# A nanobody against Flavobterium ParE

The target is the plasmid stabilization system protein ParE from an unclassified Flavobterium. Its binding site is a mostly helical surface, mixing hydrophobic and charged side chains, together with a short stretch of strand.

Target sequence: MLKSVRWSSFASKDLSNLLDYLEAKWNKKVCLNFIEKLDHSIHQIQINPAQFPYFNASLQIRKCVITKHNSLFYRVTSTRIEILRLYDTRQNPNDFSF

Starting nanobody, a 118-residue VHH: QVQLVESGGGLVQAGGSLRLSCAASGSISSIFRMGWYRQAPGKQRDFLAVILSNGSTYYADSVKGRFTISRDNAKNTAYLQMNSLKVEDTAVYYCAAADSESLTISYWGQGTQVTVSS

The predicted pose of the binder on its target:
Amino acid sequence: MLKSVRWSSFASKDLSNLLDYLEAKWNKKVCLNFIEKLDHSIHQIQINPAQFPYFNASLQIRKCVITKHNSLFYRVTSTRIEILRLYDTRQNPNDFSF
Amino acid sequence: QVQLVESGGGLVQAGGSLRLSCAASGSISSIFRMGWYRQAPGKQRDFLAVILSNGSTYYADSVKGRFTISRDNAKNTAYLQMNSLKVEDTAVYYCAAADSESLTISYWGQGTQVTVSS
């Protein structure tokens, strides 16, 4: 049985901002392609939550690359997968907050 | 638990129209997005359309201009209006939903058959 997924309010806002940005700069097709890749990445995390490497092992934060430019940052608990942030991987990692 | 039930499928002649419905029930608090997929025999399940809670809609190129997704939030129901149907639209059509906490597709309907005859 796959663990359930829960998005933090920060991560939900990250997604909304990204979709708005992609639609404004590009088009709906780019947004759709991102949504499809996001869904695939979440499913892969659910199949094997430990398959992606730690971004920060002390905080138990793992990083799943969705596209060249965007990654999911998540934590696995006993009951669920918590999506903490959705960040542009070109940003300085020192600027990430969780 | 959320349950999705599709309806409105059937047999239709090419060039015709059908309207599919997907009613969500159960432990629904808020549905973030609802979408439609289809699967023809021997093929993978294909994305068709999705509508987000803010009203934004996205369509696969294969159905753009012919299909329209909409939703009635009061009824927790999504609709797929399918116009100018072609024989290649023959498939089982599935509704899918993501709730506001998971934001990913977590619920699937059992499907409704659409058959387009020439």

Numbering is sequential along each chain and follows no antibody scheme. All structures and outcomes here are computational predictions, judged at the interface, and none is measured.

At the start, the binder's CDR3 lies against target W7, S12 and I42, while CDR2 meets the target helix from K28 to I35. Binder R33 and D61 form salt bridges with target D39 and K29, respectively. Each variant makes one swap in the incumbent, the best design so far.

## Along the helix from target K28 to Q46

T104R in the binder's CDR3 is predicted to weaken binding. The threonine rests against target I42, whereas the arginine variant cannot be placed with confidence. A long, charged side chain may fit poorly beside that hydrophobic residue.

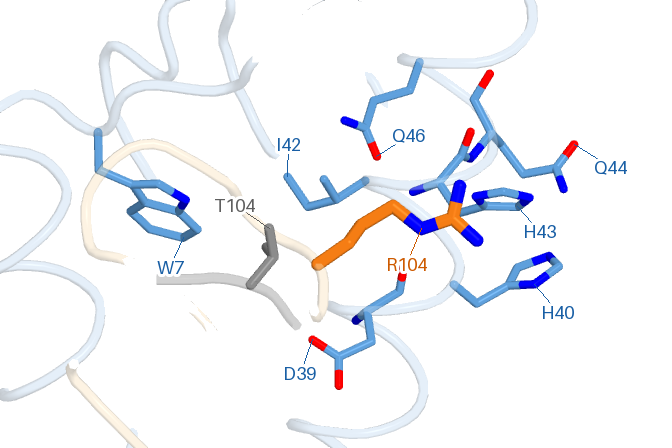
T104R laid onto the earlier design's pose near target D39, I42 and Q46, with the old side chain gray, the new one orange and target residues blue. Dashes in these pictures mark polar contacts in a single prediction; the text goes by what most predictions agree on, which may be fewer bonds.

T104L is a large predicted loss for binding. Leucine might seem a natural partner for target I42, but no reliable pose emerges. Since both replacements are larger than threonine, its compact, branched shape or its hydroxyl may matter.

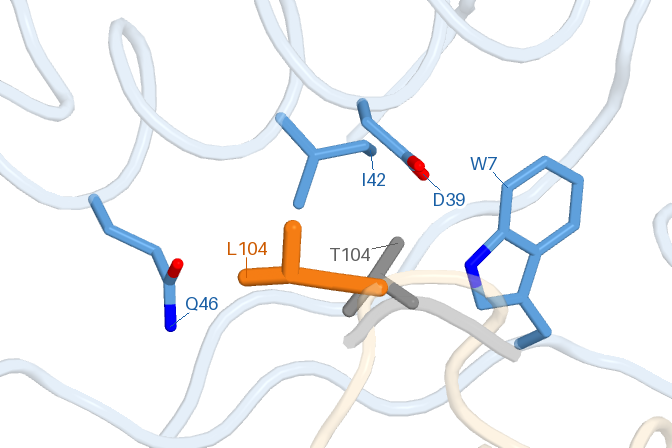
T104L with target W7, D39, I42 and Q46.

With Y59R in CDR2, the modelled interface is likely far worse than the incumbent's. The tyrosine only grazes target L32, yet the variant has no dependable placement. So slight a contact does not explain the result.

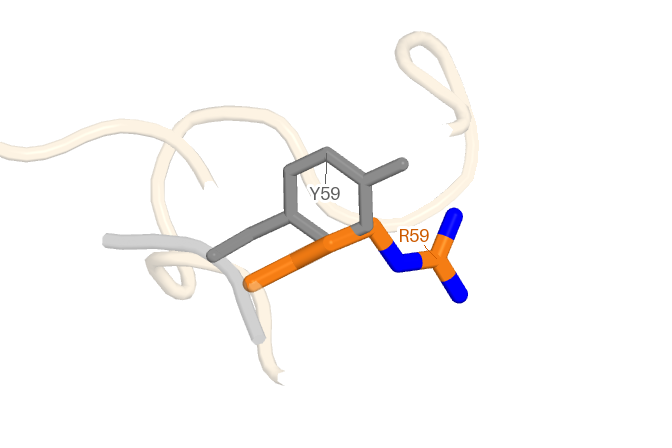
Y59R, with no target residue close enough to be drawn.

Under Y58N, interaction with the target is expected to be strongly disfavoured. This CDR2 ring spans target K28, C31, L32 and I35, and with asparagine the pose becomes uncertain. A small amide probably cannot cover that largely nonpolar patch.

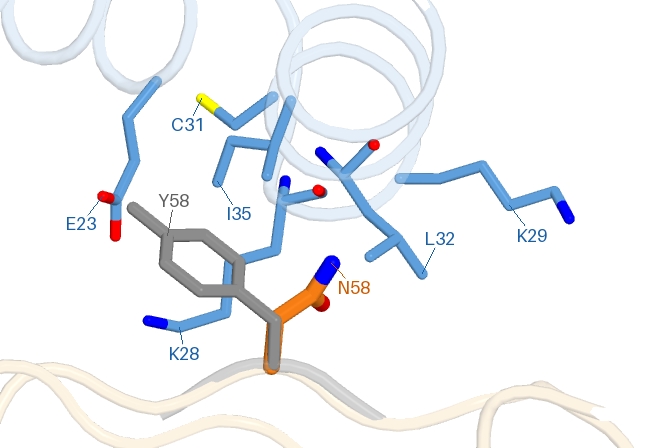
Y58N laid onto the earlier design's pose near target K28, C31, L32 and I35.

The S106Q variant, modelled in complex, appears to be a much stronger binder and becomes the incumbent. Serine has no steady partner at this CDR3 position, while glutamine hydrogen-bonds to target Q46, presumably thanks to its longer reach. Binder R33, L103 and T104 also gain packing against target I35, L15 and L38, respectively, so the benefit may extend beyond the new bond.

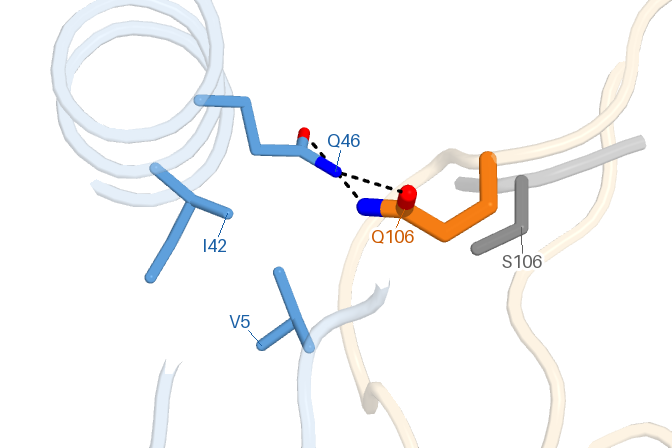
S106Q with target V5, I42 and Q46.

## Target I35 and the strand around W7

L52F in CDR2 is predicted to strengthen binding and is carried forward. Leucine makes no lasting contact, but phenylalanine settles against target I35, which binder R33 stops packing against. The ring may be the better cover for this hydrophobic side chain.

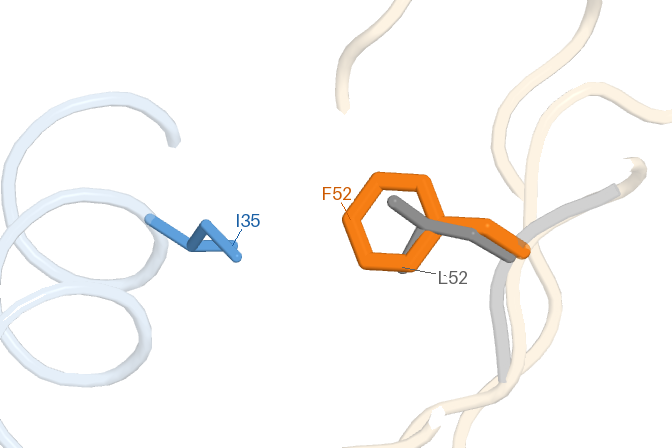
L52F with target I35.

S102I in CDR3 is a large computed loss. The serine lies against target V5 and makes a backbone hydrogen bond with target W7, while the isoleucine variant finds no convincing pose. A bulkier, branched residue could crowd this close approach to the strand.

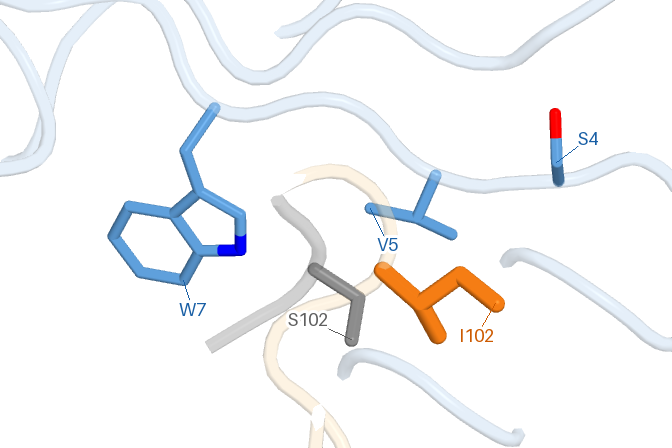
S102I with target S4, V5 and W7.

For F52H, the predicted interface is far worse than the incumbent's. Phenylalanine's contact with target I35 gives way to an uncertain placement. Histidine keeps a ring but is more polar, which suggests that this spot needs nonpolar surface.

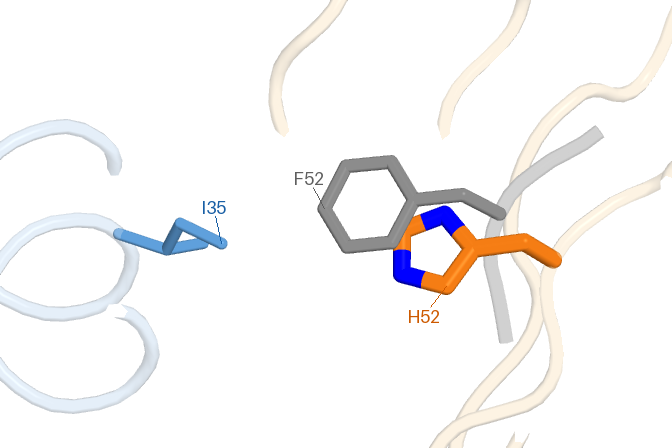
F52H with target I35.

## CDR1 and the acidic patch facing CDR2

Under S56K, interaction is predicted to be favoured, and the variant takes over as incumbent. The CDR2 serine has no regular contact, whereas lysine forms salt bridges with target D20 and E23. These acids lie about a helical turn apart, within reach of one flexible, positive side chain. That apparently outweighs the loss of a salt bridge between binder E101 and target R80.

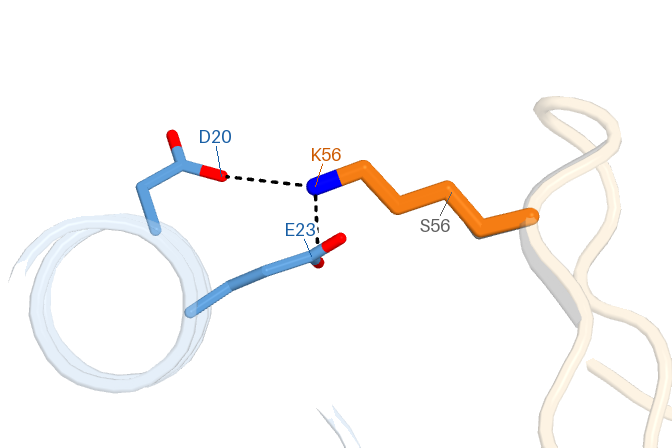
S56K with target D20 and E23.

The modelled S30G variant seems no different as a binder, so serine stays. Neither residue at this CDR1 position steadily engages the target. Binder Y58 loses its packing with target I35, and binder E101 with target R6, at no evident net cost.

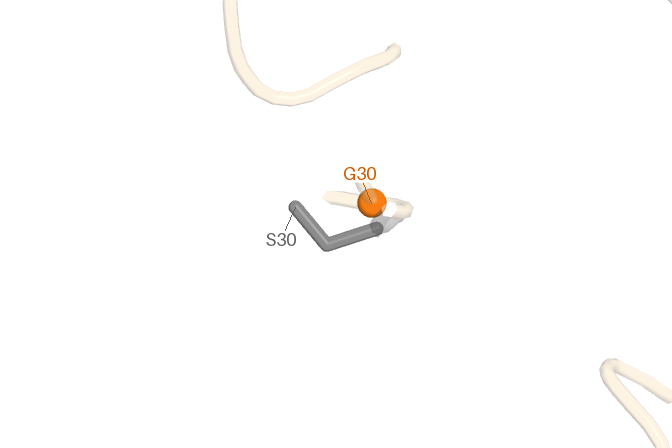
S30G, with no target residue near enough to be drawn.

K56Y is predicted to weaken binding greatly. The salt bridges to target D20 and E23 disappear, and tyrosine finds no steady contact in their place. The lysine's value therefore seems to lie in its charge more than its bulk.

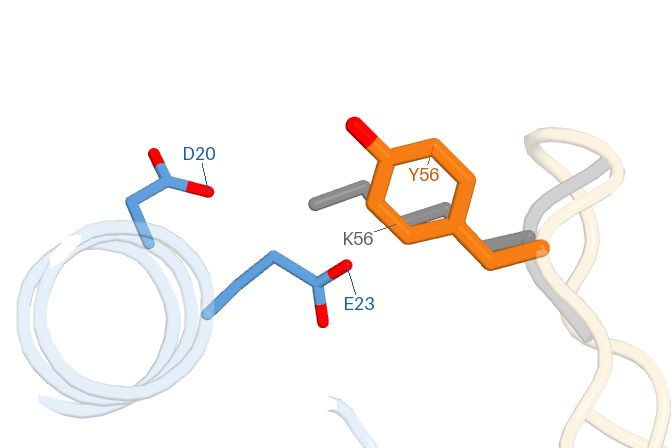
K56Y with target D20 and E23.

## Packing and polar contacts across the three loops

L103G in CDR3 is a large predicted loss. Leucine nestles against target W7 and S12, while glycine only brushes W7. Binder E101, S102 and T104 also lose packing with target R6, V5 and L38, respectively, although binder F32 picks up target L15. Removing the side chain probably both leaves a gap and loosens the loop.

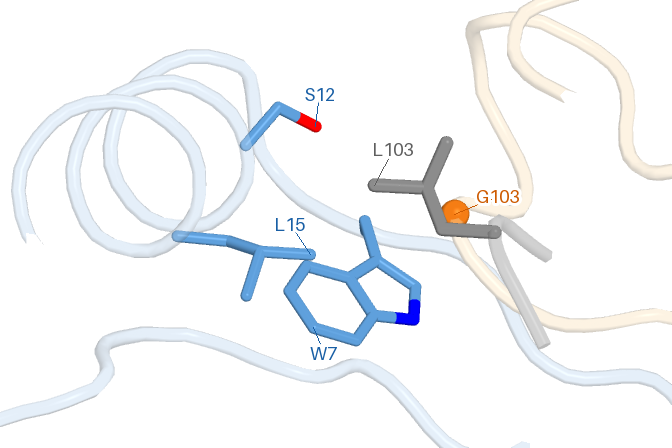
L103G with target W7, S12 and L15.

With Y58K, the computed interface is likely much worse than the incumbent's. The tyrosine by now hydrogen-bonds to target E23 as well as covering K28, C31, L32 and I35. Lysine makes a salt bridge with E23 but keeps only the C31 and L32 packing. Binder K56 also loses target D20, and binder T57 loses its backbone hydrogen bond with target K28. A new charge pair seems a poor trade for the broad ring.

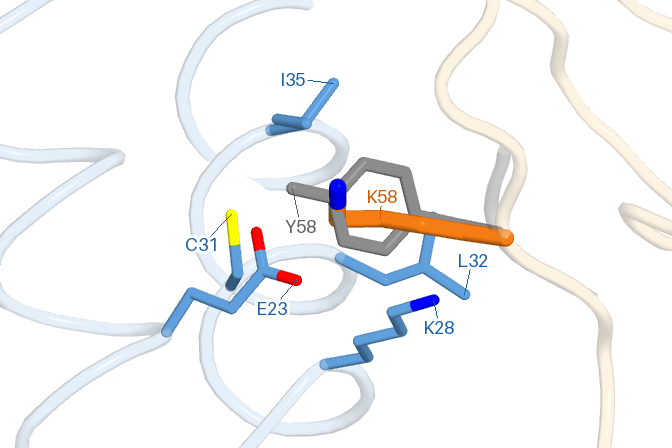
Y58K with target E23, K28, C31, L32 and I35.

Under Q106R, interaction is expected to be heavily disfavoured. Arginine gives up the hydrogen bond to target Q46 and finds no stable partner. Binder T104 comes away from target L38 and D39, and binder Y58 loses its bond to target E23, though binder F32 gains target L15. Length alone appears insufficient here, and the neutral amide may be what suits Q46.

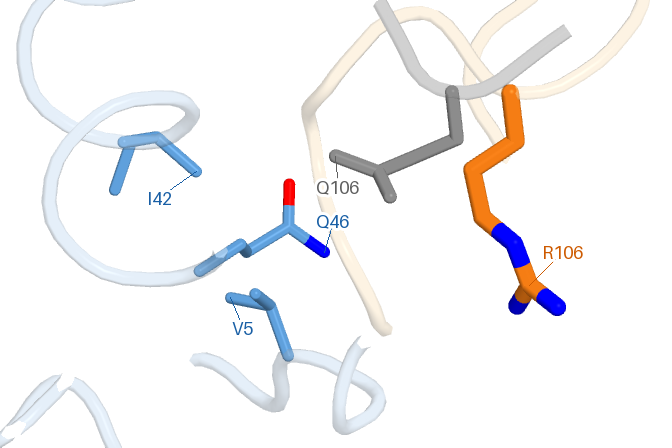
Q106R with target V5, I42 and Q46.

Modelled with the target, the R33Y variant looks a far weaker binder. The CDR1 arginine pairs with target D39, and with tyrosine there is no trustworthy pose. Loss of that salt bridge is the likely cause.

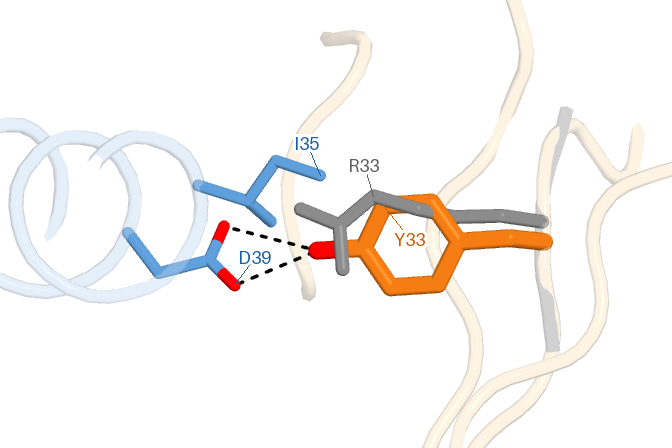
R33Y with target I35 and D39.

## Around target L19

K56R is predicted to leave binding about as it is, and lysine is retained. Arginine preserves the salt bridges to target D20 and E23 and adds packing against L19, while binder E101 loses its contact with target R6. Either long, positive side chain seems to serve.

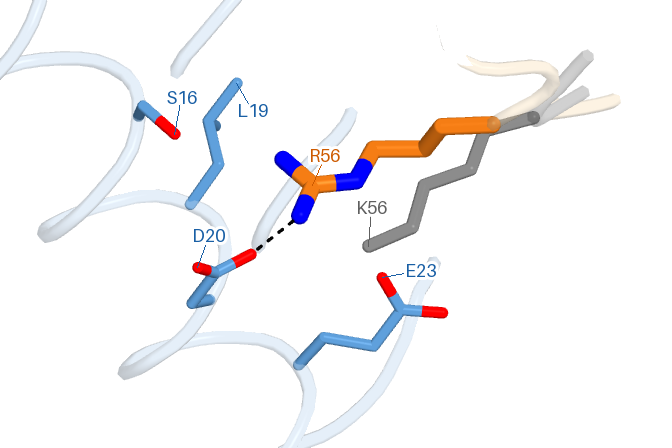
K56R with target S16, L19, D20 and E23.

F32Y in CDR1 is a predicted gain for binding and joins the incumbent. Phenylalanine has no persistent contact, while tyrosine lightly touches target L15 and L19, and binder E101 loses its packing with target R6. The hydroxyl's extra reach may help, but such faint contacts do not fully explain the gain.

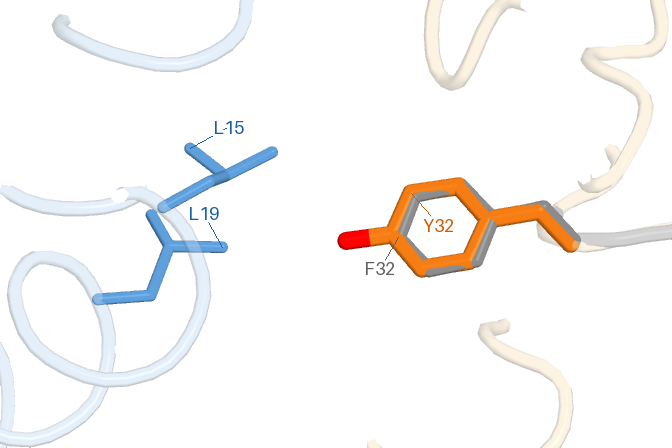
F32Y with target L15 and L19.

For F52I, the modelled interface is likely on a par with the incumbent's, so phenylalanine remains. Isoleucine only skims target L19 and I35, but binder R33 regains its packing against I35, which may compensate. A ring is apparently optional, although leucine's poorer showing suggests that shape matters along with hydrophobicity.

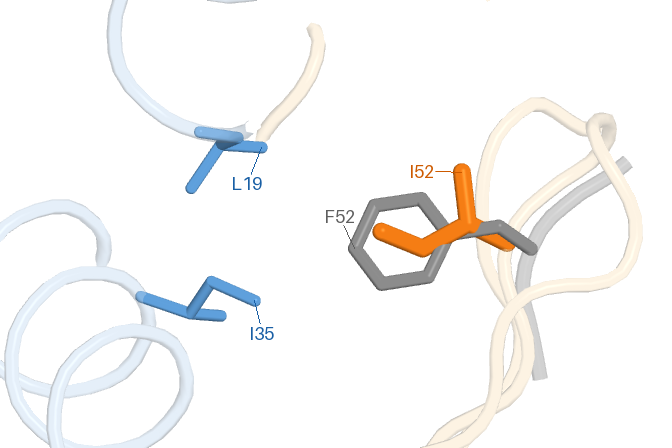
F52I with target L19 and I35.

## The whole interface

The best design carries S106Q, L52F, S56K and F32Y. It is predicted to bind far better than the starting nanobody, and its interface is modelled with confidence.

Final sequence: QVQLVESGGGLVQAGGSLRLSCAASGSISSIYRMGWYRQAPGKQRDFLAVIFSNGKTYYADSVKGRFTISRDNAKNTAYLQMNSLKVEDTAVYYCAAADSESLTIQYWGQGTQVTVSS

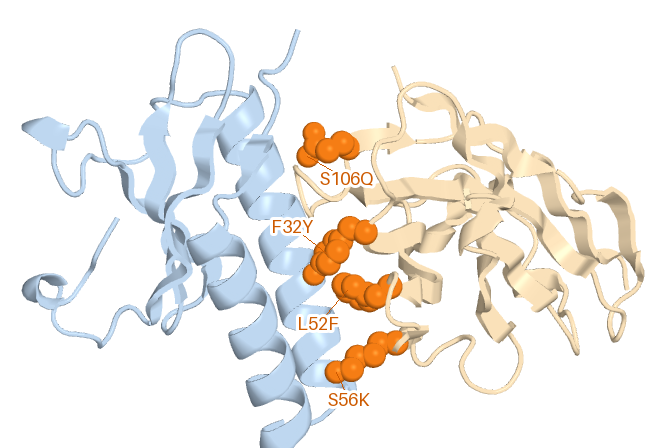
The whole final complex, with the target pale blue, the binder pale orange and the side chains that differ from the start as orange spheres.

The predictions favour a binder that covers the target's hydrophobic helical surface and pairs with the charges around it. In CDR2, that means tyrosine at 58 across target C31, L32 and I35, phenylalanine or isoleucine at 52 beside target I35, and lysine or arginine at 56 for target D20 and E23. In CDR1, they favour arginine at 33 for target D39, and tyrosine over phenylalanine at 32.

In CDR3, the preference is for a small serine at 102 against the target strand, leucine at 103 on target W7, a compact threonine at 104 by target I42, and glutamine at 106 for target Q46. Binder F47, T57, D61, E101 and I105 also make contacts, but no swap tests them.

The models argue against extra bulk at binder positions 102 and 104, stripping the side chain from 103, histidine at 52, and replacing the positive residues at 33 or 56 with tyrosine. Positive charge is favoured at those two positions, where it meets target acids, but disfavoured at 58, 59, 104 and 106.